The target is 8-oxo-dGTP diphosphatase from the Terrabacteria group.

Target sequence: MTSYDSSSQTKKRINVVGAVLVDGDTVLAAQRGAAMSLSGLWEFPGGKIEPNETPQQALRRELEEELLCTAEVGDHLETTEYEYDFGLVILSTYICRLVEGTPELTEHAEIRWVPVSELHSLDWAPADIPAVDRLVREHGQ

Starting minibinder sequence: DERMVALFLYYLVKSLPSHEGRKELRKKFAKMSPEEKEKLYEENKEEFLELLRSGEINEEELFI

Folding the sequences together gives this model.
């Protein structure tokens, strides 16, 4: 008699940060590019937290590297766990404001300033949806 | 293909040790044409594909 071991694998936990860059009643959304997992879906820009970084340090670094701009990282908005085929993503989003530069496209397929009231018109990555829902509920007109 | 070119360019950026270096390289790549990016990939393709095949870099972890 053989038995199956169905308990063998725990998916990789991936801690990421996302920036809700606010300008008036708009926030910046970024469309994932062709090389990215979840290609074509929209996200709040950011990336993985590296060893010895706070979430705020990681977010500032990622915005400078990916969008060539500097932001002040403010209040925590939402933390969402979502299980994708490639791993368990733990996304923490923060309200941010630009302090230097203007976001420039380097890696994403598109970036767009979107009125909060229109955020649901985009196809969001699943992990980002709770933050989008909260923004629309609390700040949309 | 377009995905492999983009993955290669991302690898090059992440291989740089400094924040400023990574930022400047992304800025450079943002100004390159698709044809220029493809040429750079083709010039380095054998080495990059070997890194992927050998497991020295992991495609799944490289570009989340």
């Amino acid at each position: 008699m053989t038995s199956y071991d169905s308990s063998s694998q725990t998916k990789k936990r991936i801690n990421v940060v996302g920036a809700v860059l606010v300008d008036g009643d708009t926030v910046l959304a970024a469309q994932r590019g062709a090389a990215m997992s979840l290609s074509g879906l929209w996200e709040f820009p950011g990336g993985k937290i590296e060893p010895n970084e706070t979430p705020q340090q990681a977010l500032r670094r990622e915005l400078e590297e990916e969008l060539l701009c500097t932001a002040e990282v403010g209040d925590h908005l939402e933390t969402t766990e979502y299980e994708y085929d490639f791993g368990l993503v733990i996304l923490s989003t923060y309200i941010c404001r630009l302090v230097e530069g203007t976001p420039e496209l380097t890696e994403h397929a598109e970036i767009r300033w979107v009125p909060v009231s229109e955020l649901h018109s985009l196809d969001w990555a699943p992990a980002d949806i709770p933050a989008v829902d909260r923004l629309v509920r609390e700040h949309g007109q | 293909d377009e995905r492999m070119v983009a993955l290669f360019l991302y690898y090059l950026v992440k291989s740089l040790p400094s924040h400023e270096g990574r930022k400047e390289l992304r800025k450079k790549f943002a100004k390159m044409s698709p044809e220029e990016k493809e040429k750079l990939y083709e010039e380095n393709k054998e080495e990059f594909l070997e890194l992927l095949r050998s497991g020295e870099i992991n495609e799944e972890e490289l570009f989340i």

All structures and outcomes here are computed predictions, untested by experiment.

## Mutant 1

Does A6->S/R22->E hurt the starting binder's predicted binding?

Prediction: Yes, severely, so the starting design remains the current lead.

Binder R22 forms a salt bridge with target E65, while binder A6 grazes target A35. The mutant cannot be placed reliably. A glutamate facing E65 would plausibly be repelled, though either substitution could contribute.

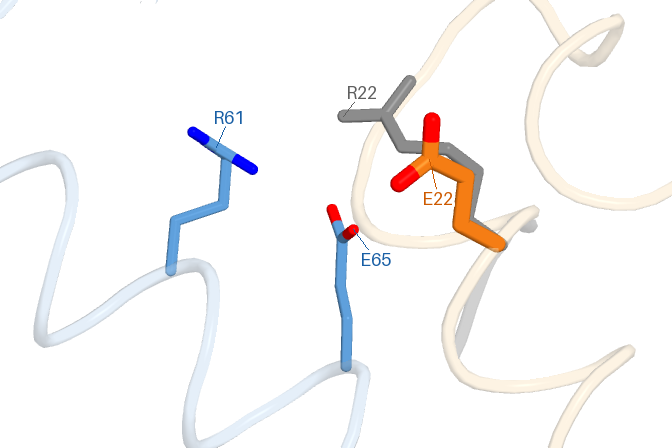
R22->E near target R61 and E65, overlaid on the earlier pose, with the old side chain gray, the new one orange and target residues blue. Dashes in these pictures mark polar contacts in a single prediction; only those that persist from model to model count as bonds in the text.

## Mutant 2

If Y10->R were the only change, would modelled binding stay the same?

Prediction: No, it would increase, and this mutant becomes the current lead.

Tyrosine rests against target E107. Arginine keeps that contact and adds a salt bridge, which likely explains the gain. Meanwhile, binder K14 loses both its salt bridge to target E50 and its proximity to the like-charged target R61.

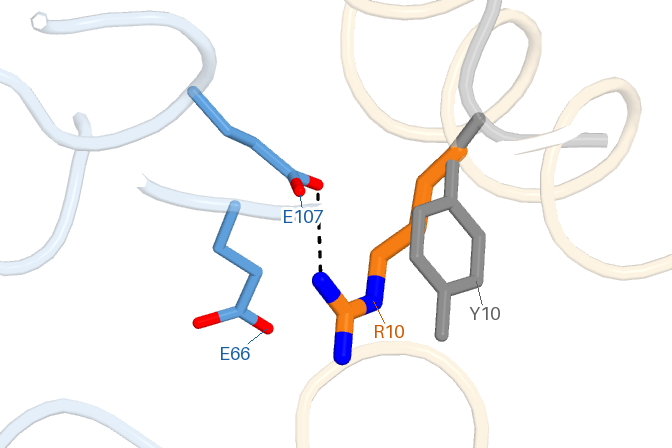
Y10->R beside target E66 and E107.

## Mutant 3

Is K14->Y/E60->F an upgrade over the current lead?

Prediction: No, it is a downgrade.

Binder K14, now paired with target E62, gives up that salt bridge for a tyrosine that only brushes target E66. Binder position 60 lies against target F86 either way. The lost charge pair is a plausible cause, but the substitutions are not tested separately.

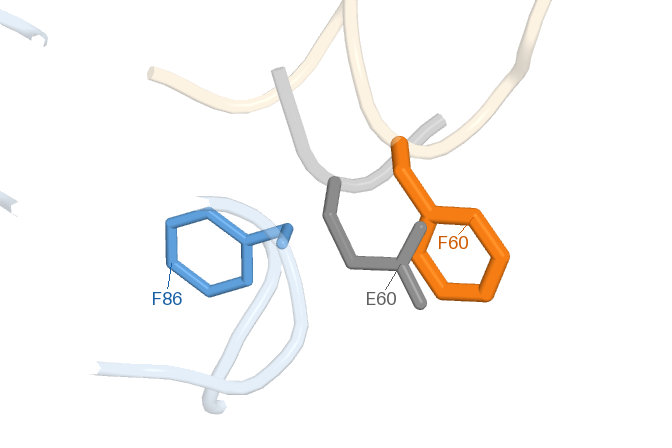
E60->F beside target F86.

## Mutant 4

True or false: L7->I/F63->K would outperform the current lead.

Prediction: True, and both substitutions are carried forward.

Binder I7 settles against target A35, which leucine hardly reaches, and binder R10 joins it there. Binder K63 keeps the contact with target M36 and the backbone hydrogen bond to R32, adding contacts with A35 and S37 and backbone hydrogen bonds to S37. A closer fit around this target loop may be the shared benefit.

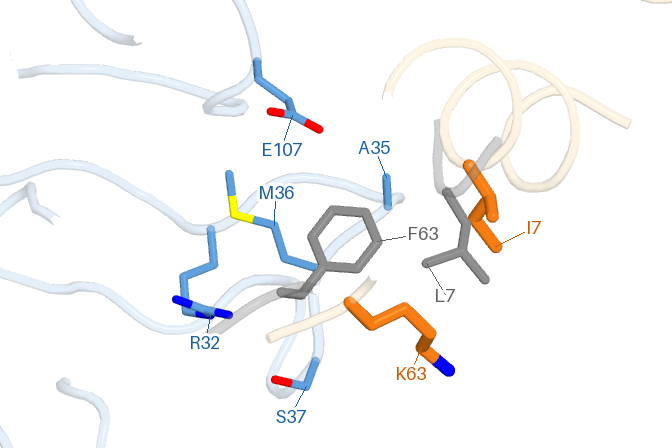
F63->K and L7->I with target R32, A35, M36, S37 and E107.

## Mutant 5

Does I7->V/A30->P weaken computed binding?

Prediction: No, it is essentially unchanged, and the current lead stays.

Binder V7 still meets target A35, and binder P30 still meets target T106. Binder R10, K23 and R26 each shed some packing, at no evident net cost.

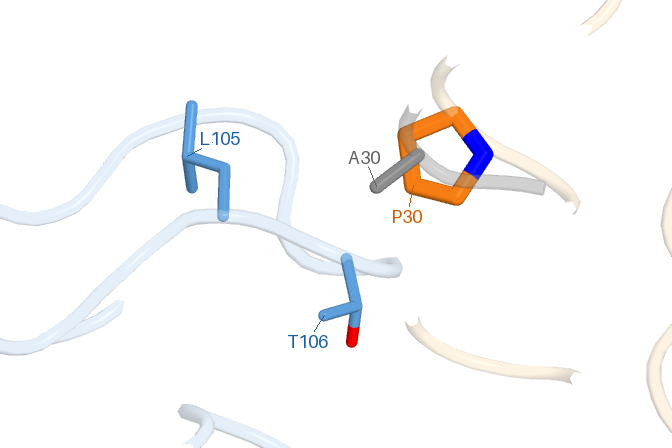
A30->P beside target L105 and T106.

## Mutant 6

With A6->K as the only difference, would predicted binding hold steady?

Prediction: No, it would decrease.

Binder A6 now sits snugly against target A35, whereas lysine only skims A34 and A35. These alanines offer no charge partner, so a long, charged side chain seems a poor match.

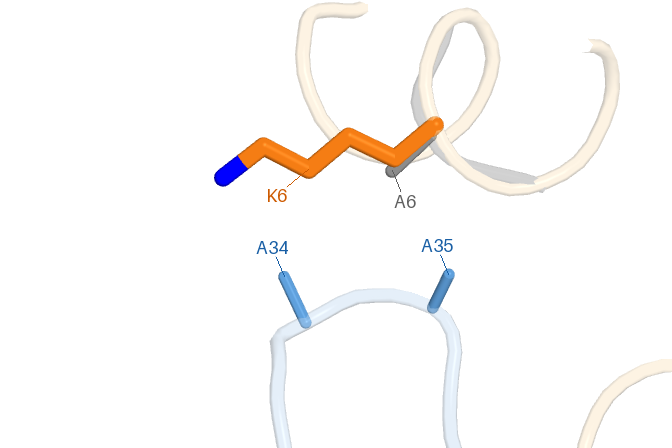
A6->K beside target A34 and A35.

## Mutant 7

Is L25->A/L62->I a step up from the current lead?

Prediction: Yes, and it takes over as the current lead.

Binder position 25 has no lasting target contact before or after, and position 62 loses a faint touch on target A35. Binder R26 trades packing for a salt bridge with target E65. Binder K63 loses hydrogen bonds to target R32 and S37, though its bond to the S37 backbone survives. These mixed, indirect changes do not clearly explain the gain.

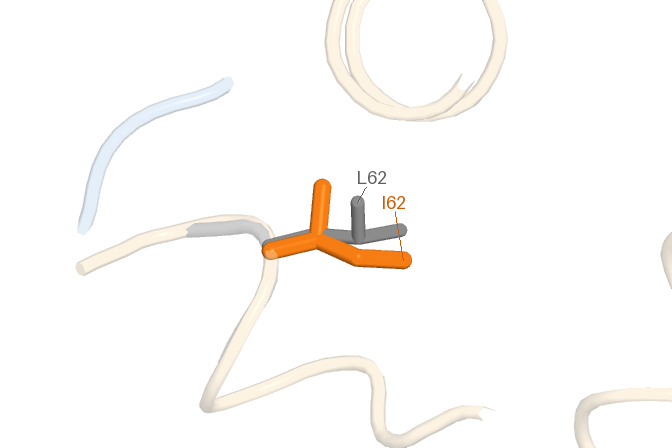
L62->I, with no target residue near enough to draw.

## Mutant 8

True or false: A30->R would beat the current lead.

Prediction: False, the two would tie, so A30 stays.

Alanine touches target T106. Arginine also reaches target L68, forms a salt bridge with E104 and hydrogen-bonds to the L105 backbone. The cost of ordering a long side chain and stripping its water may offset these additions.

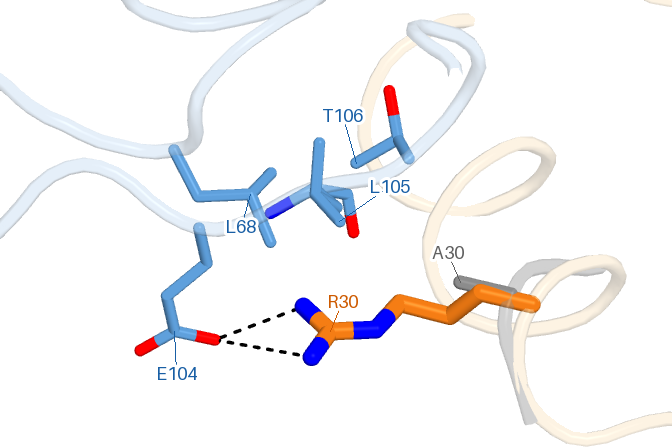
A30->R among target L68, E104, L105 and T106.

## Mutant 9

Does K23->T harm modelled binding?

Prediction: No, it hardly changes, and the current lead is retained.

Lysine lies across target E64, E65 and L68, which the shorter threonine scarcely reaches. That packing apparently contributes little.

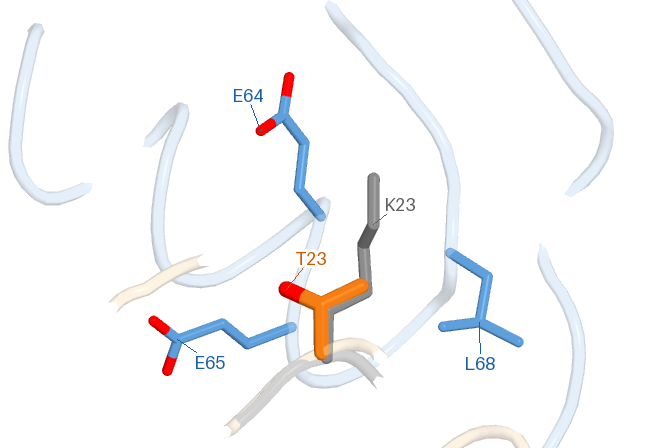
K23->T near target E64, E65 and L68.

## Mutant 10

If only R26->M/A30->K set a mutant apart from the current lead, would expected binding be the same?

Prediction: Yes, about the same, and neither substitution is kept.

Binder M26 gives up arginine's salt bridges to target E65 and E107 but nestles against L68, T106 and E107. Binder K30 leaves target T106 for E104 and the L105 backbone. Binder K23 gains a salt bridge to target E64, and the backbone of binder K63 and I64 hydrogen-bonds to target R32. Gains and losses may cancel.

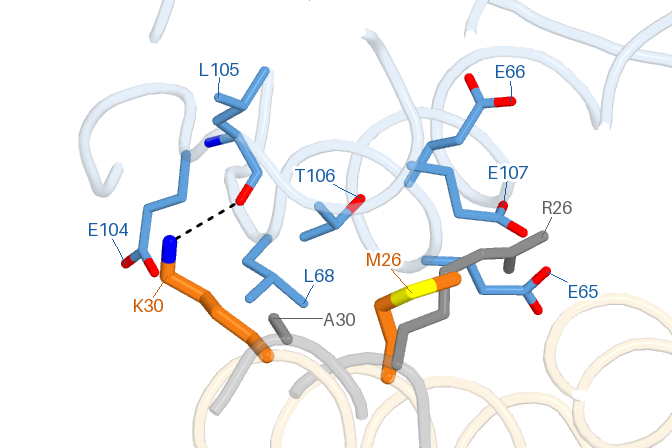
R26->M and A30->K with target E65, E66, L68 and E104 through E107.

## Mutant 11

Is A6->T/H19->K an upgrade?

Prediction: No, it is a steep downgrade.

Binder H19 fits against target R61, E64 and E65, hydrogen-bonding to both glutamates. Lysine, despite its complementary charge, only grazes E64. Binder T6 touches target E107 as well as A35, and the pose shifts, with binder I7 and R10 losing their hold on A35. Histidine's shape and hydrogen bonds may matter more than charge here, although threonine could share the blame.

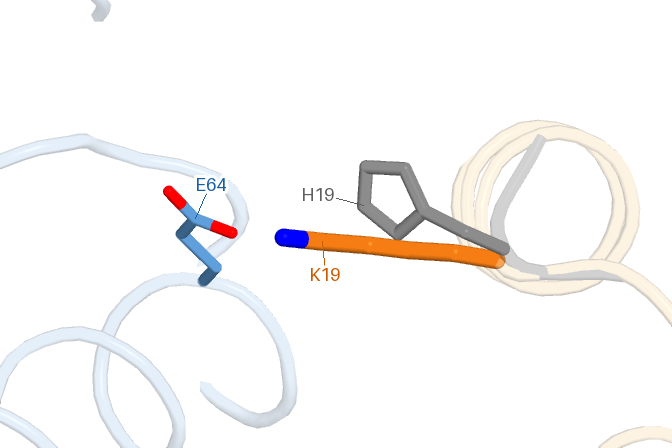
H19->K near target E64, with the old binder overlaid on the new pose.

## Mutant 12

True or false: A6->G/I64->M would outdo the current lead.

Prediction: False, they would finish level, leaving the lead in place.

Binder G6 retains little contact with target A35. Binder M64 keeps target F86 but lets go of I14 and K48. Thinner packing seems tolerable with position 6 still small and position 64 still hydrophobic.

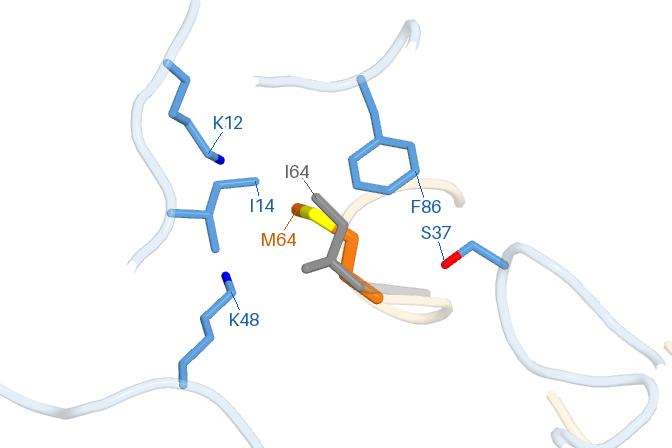
I64->M with target K12, I14, S37, K48 and F86.

## Mutant 13

Does I7->M/A30->R impair predicted binding?

Prediction: No, it is much the same, and the pair is not adopted.

Binder positions 6 and 7 both loosen from target A35. Binder R30 exchanges target T106 for a salt bridge with E104 and a hydrogen bond to the L105 backbone. Once again, reaching these residues comes with no net gain.

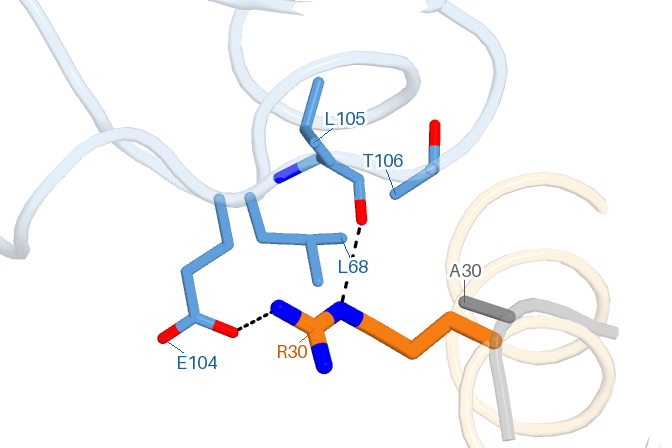
A30->R near target L68, E104, L105 and T106.

## Mutant 14

If R22->A were the sole substitution, would computed binding be unaffected?

Prediction: No, it would fall.

Alanine still touches target E65 but cannot form arginine's salt bridge. It also removes a positive charge near target R61, so the bridge appears to be worth more than that repulsion costs.

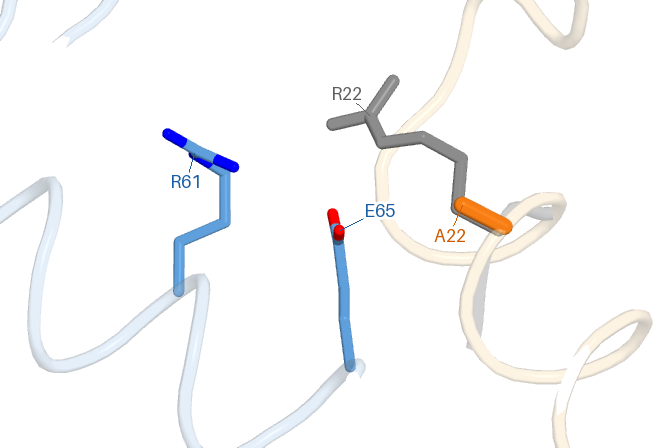
R22->A beside target R61 and E65.

## Mutant 15

Is R10->Y/R22->H an improvement on the current lead?

Prediction: No, it is a large step down.

Binder Y10 still touches target E107, and binder H22 hydrogen-bonds to target E65, but both salt bridges vanish. Binder K63 also slips off target A35. The drop agrees with the single substitutions, which favor arginine at each position.

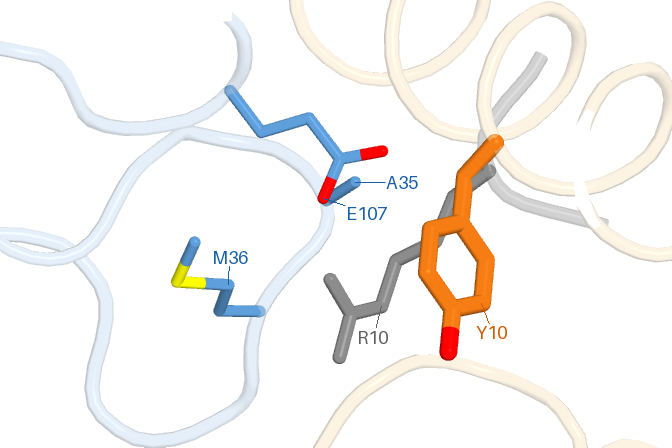
R10->Y with target A35, M36 and E107.

## Mutant 16

True or false: R10->I/I64->D would outperform the current lead.

Prediction: False, it would fall far short.

Binder I10 touches target E107 without a salt bridge and loses A35. Binder D64 gains a salt bridge to target K48 but abandons the hydrophobic I14 and F86. Binder R26 also loses its bridge to target E65, and binder K63 its backbone bond to target S37. The new charge pair apparently cannot repay these losses.

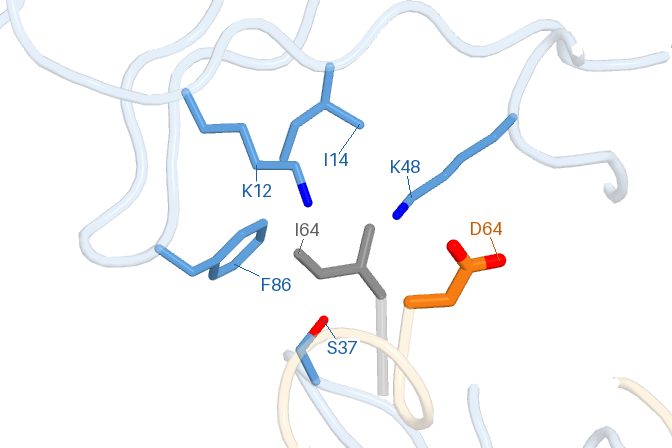
I64->D with target K12, I14, S37, K48 and F86.

## What the target wants

The best design is mutant 7, which carries L7->I/Y10->R/L25->A/L62->I/F63->K and is predicted to bind far better than the start.

Final sequence: DERMVAIFLRYLVKSLPSHEGRKEARKKFAKMSPEEKEKLYEENKEEFLELLRSGEINEEEIKI

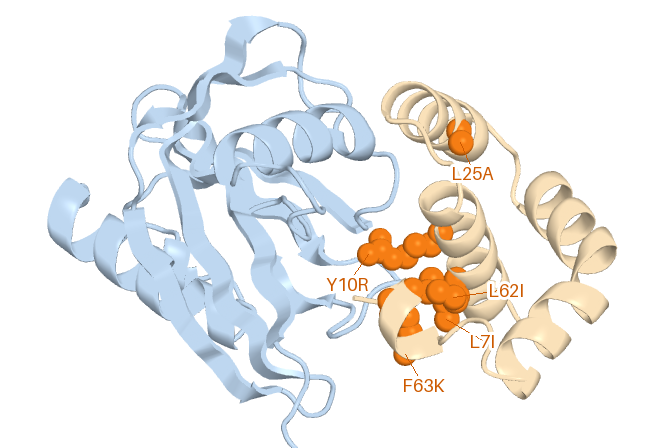
The final complex, with the target pale blue, the binder pale orange and side chains that differ from the start as orange spheres.

The predictions most clearly favor arginines at binder positions 10 and 22, paired with target E107 and E65, and a small residue at binder position 6 against target A35. On the weaker evidence of paired substitutions, they favor binder H19 hydrogen-bonding to target E64 and E65, binder I7 and K63 along the target's A35 to S37 loop, and a hydrophobic residue at binder position 64 against target F86. Binder A25 and I62 help as a pair, with no steady target contact.

Binder positions 23, 26 and 30 appear tolerant, and extra contacts from position 30 bring no predicted benefit. The predictions disfavor replacing binder R10 or R22 and placing lysine at position 6, and, less certainly, lysine at 19, aspartate at 64 and either half of K14->Y/E60->F.